The surface covered by this nanobody lay on the 14 kDa subunit of replication protein A from Wickerhamomyces. It comprised one face of a helix near the C-terminus, the loops at either end, and parts of the neighbouring strands.

Target: MADSTPRIDGSLLEQYKNRTVRVIGKVEQIDGSNLKLYTPSDNSNNLSITVSTTPDLEFQQGIWYEIIGRVLDNLTLRAIDIQNFGENINEKAVAGLVKYSNKSSEIFYE

Starting nanobody: QVQLQESGGGLVQAGGSLRLSCAASGSLSSDDIVGWYRQAPGKQREFVAISVDVIILYAGSVKGRFTISRDNAKNTVYLQMNSLEPEDTAVYYCNVYKSSVDYWGQGTQVTVSA

Structure prediction before any mutation:
């Protein structure tokens, strides 16, 4: 199965409306079925985004996750699946990974 | 400038295992992105695995069968490949992304026979 799910940061959500994407971020606040996710960016646009979730996905405040989700028209990310990365992550590494992942797709055309 | 040298490729029967190594000439830090990519004949180079800090990511086709690891003290990146399938046949490339520059190895051939 080809991996066509791009990895983006919060600053790119508008460009990916109605698409399934991967976002790495830290949970800042949880408010019922919504949460605020801090997303590092190498492009000076570190943004917190709203993620809508379901009870079967376990989120904890202060924990880093990769979220697979659908970008809604209101720029909320509807979570489909998650991977827990724990509480200690290098933010520079996260921002670099987003940039690297997009650059790597360019390498495929050689 | 980082130079990368892969080793450990070869011919293996389906269901077998191989361990690839990638020796880096320079220091690797935890915020450097290290990874493995592969390219089968006539296909585009595709992502296999990435390690940066505590983040480890795998392509779906290899998840559960391949394990990336790194030994920063030895400046070496590994790919343990288990339960190999003929579809895993490719040239495997080591990659390091450091200070916004990609460094690539020359590749090592992995051939999985039915």
């Amino acid at each position: 199965m080809a991996d066509s799910t791009p990895r983006i940061d919060g600053s790119l959500l508008e460009q990916y409306k109605n698409r399934t994407v991967r976002v790495i971020g830290k949970v800042e606040q949880i408010d019922g079925s919504n949460l605020k996710l801090y997303t590092p960016s190498d492009n000076s646009n570190n943004l917190s985004i709203t993620v809508s979730t379901t009870p079967d996905l376990e989120f904890q405040q202060g924990i880093w996750y990769e979220i697979i989700g659908r970008v809604l028209d209101n720029l909320t990310l509807r979570a489909i699946d998650i991977q827990n990365f724990g509480e200690n992550i290098n933010e520079k590494a996260v921002a670099g990974l987003v940039k690297y992942s997009n650059k790597s797709s360019e390498i495929f055309y050689e | 400038q980082v130079q990368l040298q892969e080793s450990g490729g070869g011919l293996v029967q389906a269901g077998g295992s191989l361990r690839l190594s990638c020796a880096a000439s320079g220091s690797l830090s935890s915020d450097d992105i290290v990874g493995w990519y592969r390219q089968a004949p006539g296909k585009q180079r595709e992502f296999v695995a990435i390690s940066v800090d505590v983040i480890i990511l795998y392509a779906g086709s290899v998840k559960g069968r391949f394990t990336i690891s790194r030994d920063n003290a030895k400046n070496t990146v590994y790919l343990q490949m288990n339960s190999l399938e003929p579809e895993d046949t490719a040239v495997y490339y080591c990659n390091v992304y450091k200070s916004s520059v990609d460094y690539w190895g020359q590749g090592t051939q992995v051939t999985v026979s039915a």

All structures and binding effects described here were computed, and none was measured. Numbering runs sequentially along each chain and follows no antibody scheme. Each variant was compared with the parent sequence, the best design up to that point.

## Variant 1: I50P and I55F

Both substitutions replaced CDR2 isoleucines, whose contacts were unknown because the starting nanobody could not be placed reliably on the target. The result was a predicted loss. The variant's placement was also uncertain, leaving no structural explanation.

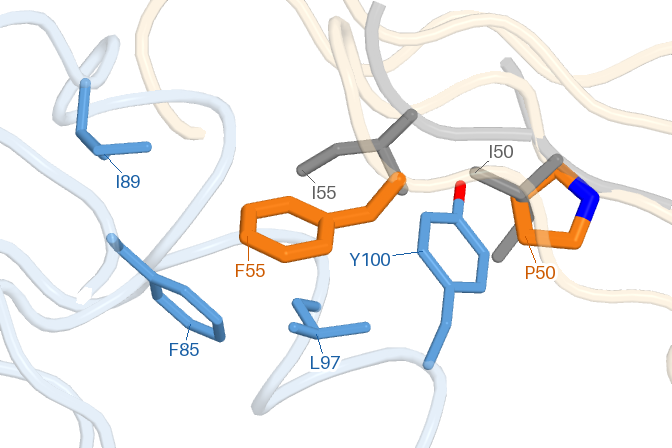
I50P and I55F near target Phe85, Ile89, Leu97 and Tyr100, with the old binder overlaid on the new pose, old side chains gray, new ones orange and target residues blue. Throughout, dashed lines are the polar contacts of just the one model drawn; some don't hold up in repeat predictions, and the text doesn't count them.

## Variant 2: N95Y and Y97I

In CDR3, Asn95 became aromatic and Tyr97 aliphatic, neither having known partners. This pair came out behind in the prediction, again without a dependable binding mode to interpret.

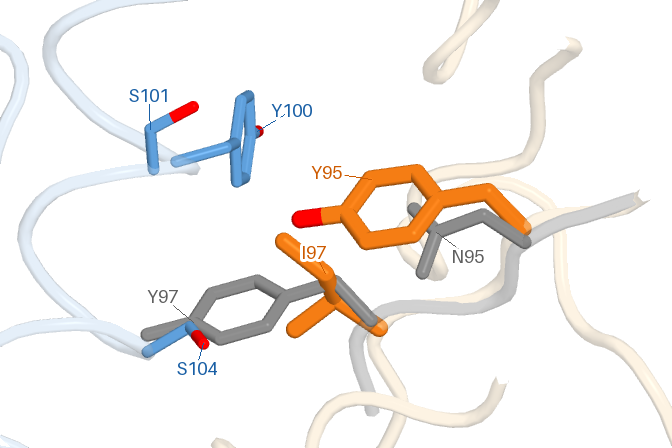
N95Y and Y97I near target Tyr100, Ser101 and Ser104, with the old binder overlaid on the new pose.

## Variant 3: L57F and N95Y

N95Y was now paired with a larger hydrophobe in place of CDR2 Leu57, whose contacts were equally unknown. The combination was expected to reduce affinity. Its docking remained unresolved, and the starting sequence stayed the parent.

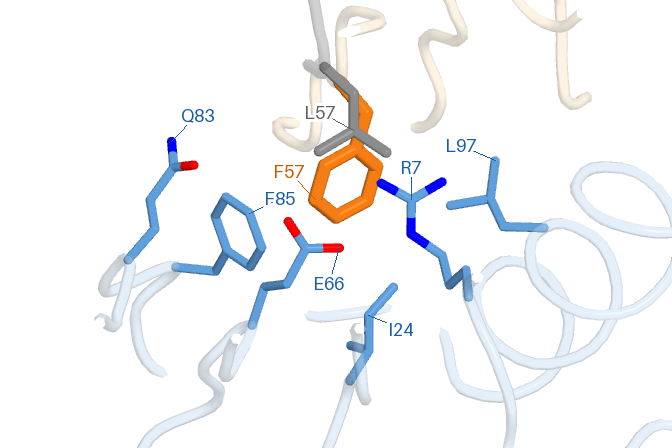
L57F near target Arg7, Ile24, Glu66, Phe85 and Leu97.

## Variant 4: S100D and D102E

These substitutions added an acid at CDR3 Ser100 and lengthened Asp102, both still without assigned contacts. They gave a predicted gain and were carried forward.

A credible pose emerged, with binder Asp100 forming a salt bridge to target Lys99, and binder Glu102 resting against target Tyr100 and hydrogen bonding to it. An acidic CDR3 plausibly suited this lysine-bearing helix, though neither substitution was tested alone.

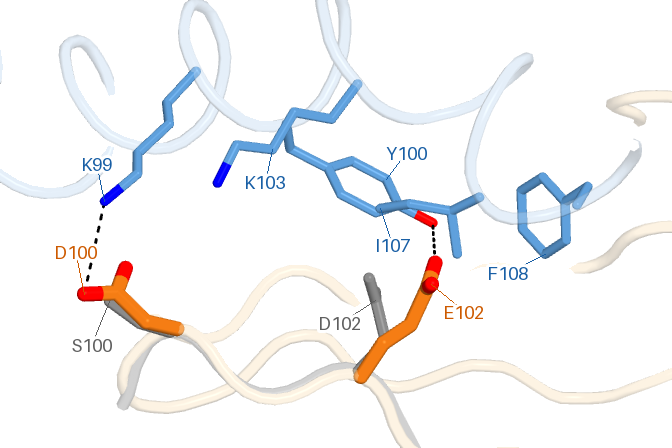
S100D and D102E near target Lys99, Tyr100 and Lys103.

## Variant 5: A59K and D100E

CDR2 Ala59 had no consistent partner, while binder Asp100 paired with target Lys99. Predicted affinity was essentially unchanged, so the parent was retained.

Glu100 kept the salt bridge, suggesting that either acid could reach, and Lys59 only grazed target Glu110. Binder Tyr37 and Arg45 lost contact with target Phe108.

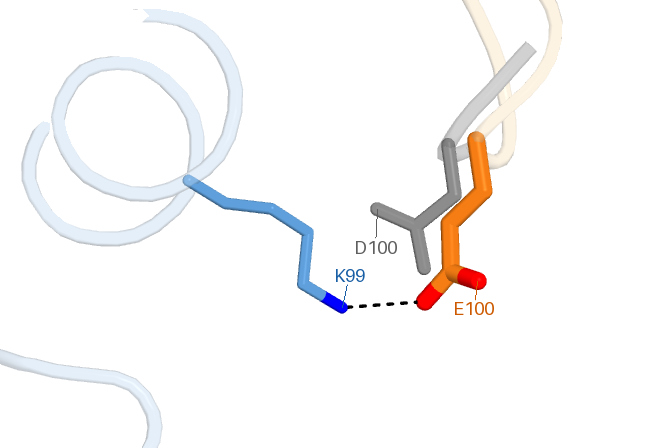
D100E beside target Lys99.

## Variant 6: I56L and L57K

In CDR2, Ile56 made no lasting contact, whereas Leu57 lay against target Arg7 and Leu97. The variant came out ahead in the prediction and became the parent.

Leu56 remained unengaged, but Lys57 formed a salt bridge with target Glu66 and a hydrogen bond with Gln83. These probably outweighed the nearby positive charges of target Arg7 and Arg22. Elsewhere, binder Asp100 approached the like-charged target Asp42, and several contacts disappeared, including Glu102's hydrogen bond to target Tyr100.

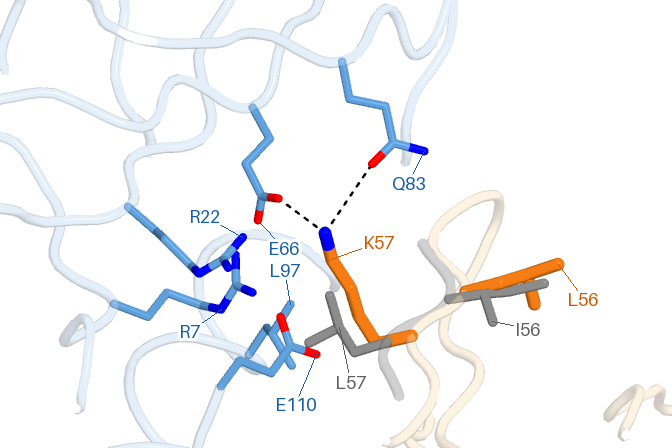
I56L and L57K, with target Arg7, Arg22, Glu66 and Gln83.

## Variant 7: Y97W and D100T

Binder Tyr97 leaned on target Tyr100, and binder Asp100 bridged to target Lys99 while lying near Asp42. Replacing both caused a large predicted loss, and the pose became unreliable. Threonine could not supply the salt bridge, and tryptophan may have been too bulky for the helix face.

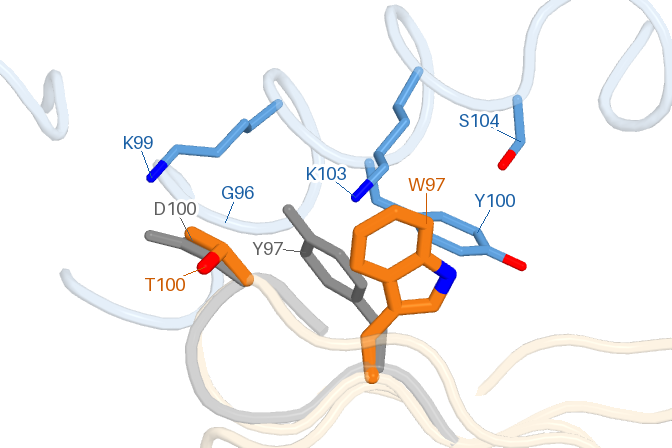
Y97W and D100T overlaid on the parent's pose, near target Lys99, Tyr100 and Lys103.

## Variant 8: D53N and Y97F

CDR2 Asp53 touched target Asn90 and hydrogen bonded to its backbone, while binder Tyr97 met target Tyr100. Though conservative, the substitutions were expected to reduce affinity sharply. No trustworthy placement remained. Removing either the aspartate's charge or the tyrosine's hydroxyl might have been responsible.

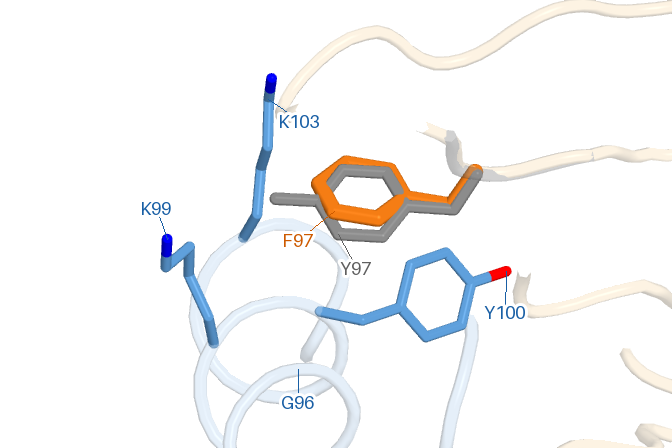
Y97F overlaid on the parent's pose, near target Gly96, Lys99, Tyr100 and Lys103.

## Variant 9: D53Y and Y97V

The same binder residues, facing target Asn90 and Tyr100, became a large aromatic and a small branched hydrophobe. This variant fell far behind in the prediction and could not be docked convincingly. Tyrosine may have fitted poorly where a compact acid met the backbone, and valine offered less surface than a ring.

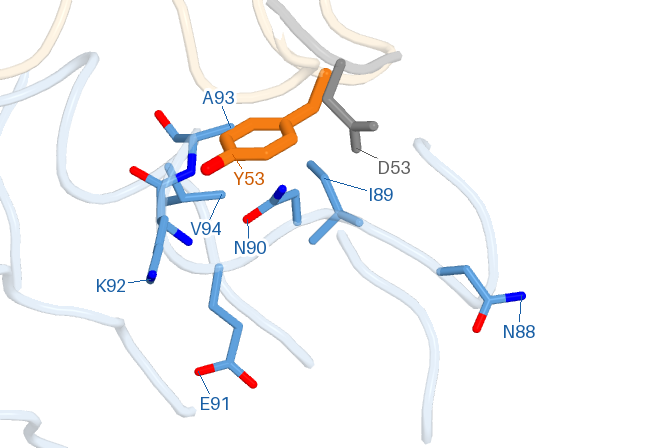
D53Y overlaid on the parent's pose, near target Asn88, Ile89, Asn90 and Glu91.

## Variant 10: S30H and Y97E

CDR1 Ser30 hydrogen bonded to target Asn90, and binder Tyr97 again supplied the contact with target Tyr100. A large predicted loss followed, with no clear binding mode. Histidine may have crowded the loop, and an acid apparently could not stand in for the ring, despite nearby target lysines.

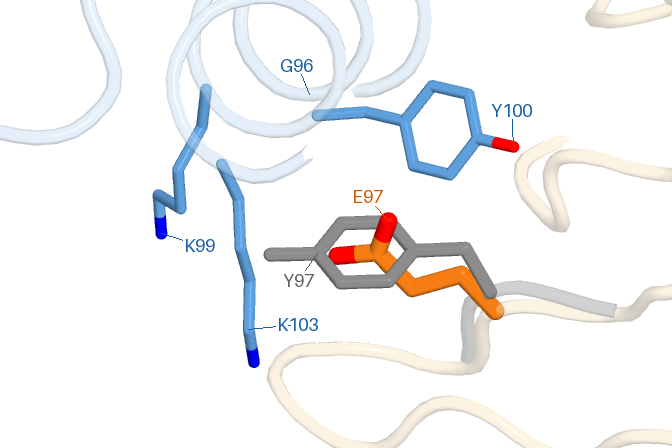
Y97E overlaid on the parent's pose, near target Lys99, Tyr100 and Lys103.

## Variant 11: D31N and Y58D

CDR1 Asp31 sat against target Lys92 and Ala93, while CDR2 Tyr58 just brushed target Glu110. The pair was expected to reduce affinity greatly, and the placement became doubtful. Removing an acid beside a lysine and adding one near a glutamate could both have been unfavorable.

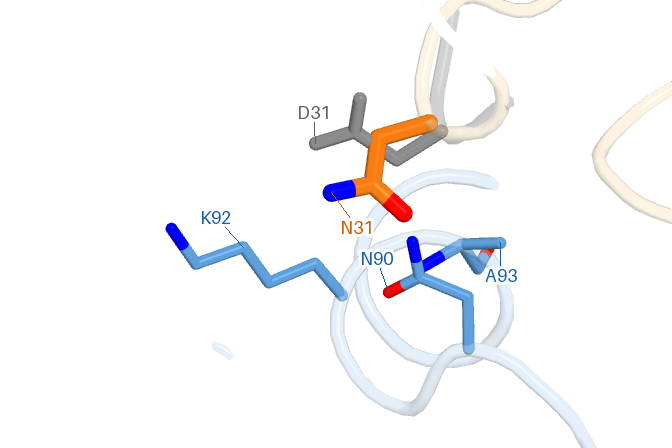
D31N overlaid on the parent's pose, near target Asn90, Lys92 and Ala93.

## Variant 12: S99G and E102D

In CDR3, Ser99 had no regular partner, and Glu102 now made only glancing contact with target Tyr100 and Ser104. These substitutions produced a large predicted gain and were carried forward.

Asp102, the starting residue restored, formed a salt bridge with target Lys103, and framework Phe47 gained contact with target Glu110. Gly99 had no steady contact but may have let the loop bend to present its acids. That would fit the starting design's uncertain pose despite having Asp102, although the two effects were not separated.

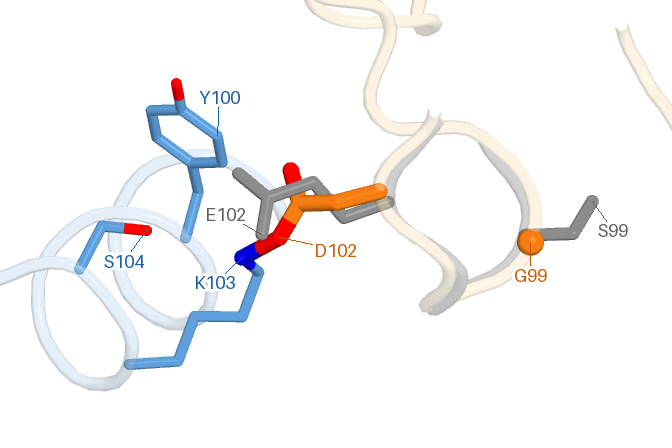
S99G and E102D, with target Tyr100, Lys103 and Ser104.

## Variant 13: D31N and K57S

Binder Asp31 contacted target Lys92 and Ala93. Binder Lys57 paired with target Glu66 and touched Glu110, close to Arg7 and Arg22. The prediction put this variant far behind.

Asn31 hydrogen bonded to target Asn90, and Ser57 to target Arg7, but the salt bridge was gone. So were the contacts of binder Ser30, Tyr37 and Phe47 with target Asn90, Ile107 and Phe108, respectively. Neutral hydrogen bonds seemed poor compensation for the charged side chains.

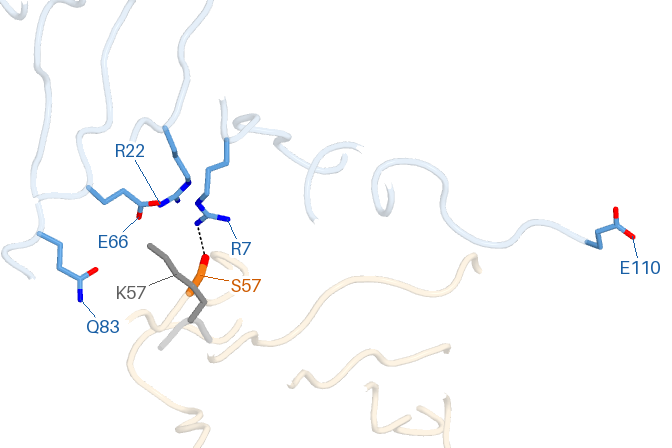
K57S near target Arg7, Arg22, Glu66 and Glu110.

## Variant 14: D31Y and D100W

Aromatics replaced binder Asp31, beside target Lys92 and Ala93, and binder Asp100, salt-bridged to target Lys99. The predicted loss was large.

Tyr31 lay against target Asn90, Lys92 and Ala93, and Trp100 against target Gly96 and Lys99. Binder Ser30 lost its bond to target Asn90, and Val54 its contact with target Phe85. Extra bulk probably could not replace charge complementarity along this helix.

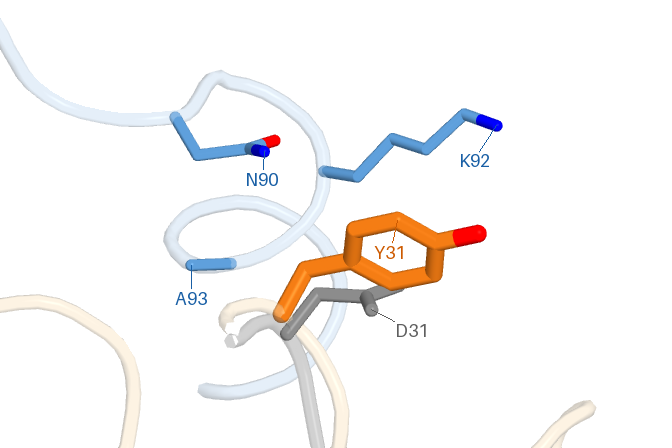
D31Y near target Asn90, Lys92 and Ala93.

## Variant 15: I55T and Y97F

CDR2 Ile55 nestled among target Ile24, Phe85, Ile89 and Leu97, while binder Tyr97 touched target Tyr100 and Lys103. Changing them was expected to reduce affinity steeply, and left no reliable pose. A smaller, polar threonine likely suited that hydrophobic cluster badly, but Y97F had also appeared in an earlier large loss and may have contributed.

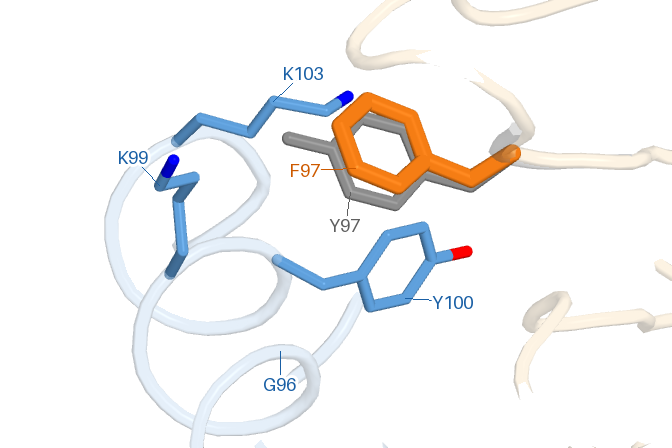
Y97F overlaid on the parent's pose, near target Gly96, Lys99, Tyr100 and Lys103.

## Variant 16: V54G and K57L

CDR2 Val54 covered target Phe85 and Ile89, and binder Lys57 held its salt bridge to target Glu66. The variant came out behind in the prediction.

The nanobody adopted a different pose, with Gly54 making no stable contact and Leu57 meeting target Phe85, Ala93 and Val94. Losing both a hydrophobic contact and a charge pair may have allowed the shift.

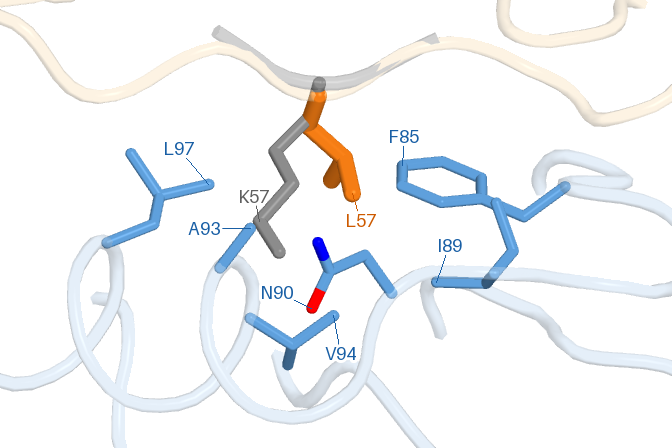
V54G and K57L's position 57 leucine near target Phe85, Ala93 and Val94, with the old binder overlaid on the new pose.

## The best design and what the target wanted

Variant 12 was the best overall, carrying I56L, L57K, S99G and S100D. It came out far ahead of the start in the prediction, with a moderately confident interface.

Final nanobody: QVQLQESGGGLVQAGGSLRLSCAASGSLSSDDIVGWYRQAPGKQREFVAISVDVILKYAGSVKGRFTISRDNAKNTVYLQMNSLEPEDTAVYYCNVYKGDVDYWGQGTQVTVSA

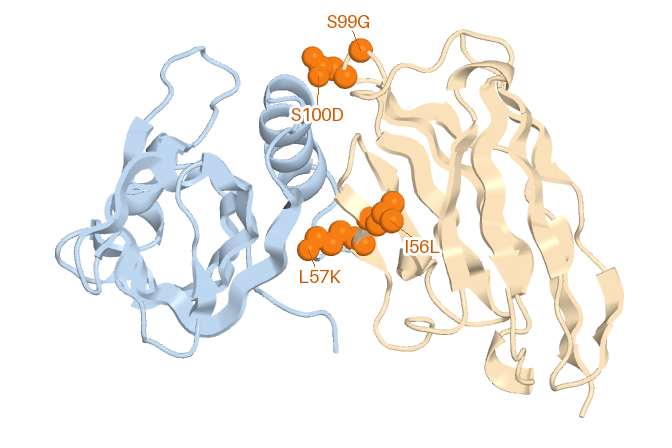
The whole final complex, with the target pale blue, the binder pale orange and side chains that differ from the start as orange spheres.

The predictions favored a hydrophobic center with matched charges around it. Binder Ile33, Val52, Val54 and Ile55 supplied aliphatic side chains to the patch around target Phe85, Ile89 and Leu97, while Phe47 and Ile50 covered target Phe108. Target Tyr100 took hydrogen bonds from binder Tyr37 and Asn95 and lay against binder Tyr97.

Around that center, the predictions favored binder acids at 100 and 102 for target Lys99 and Lys103, possibly helped by Gly99, and lysine at 57 for target Glu66. At the helix's other end, they favored keeping binder Asp31 beside target Lys92, and the compact, polar Ser30 and Asp53 for target Asn90.

Changes to avoid, on these predictions, were replacing binder Tyr97, shrinking Val54 or Ile55, and trading the interface charges for neutral or aromatic side chains. Because substitutions always came in pairs, each single-position preference remained an inference.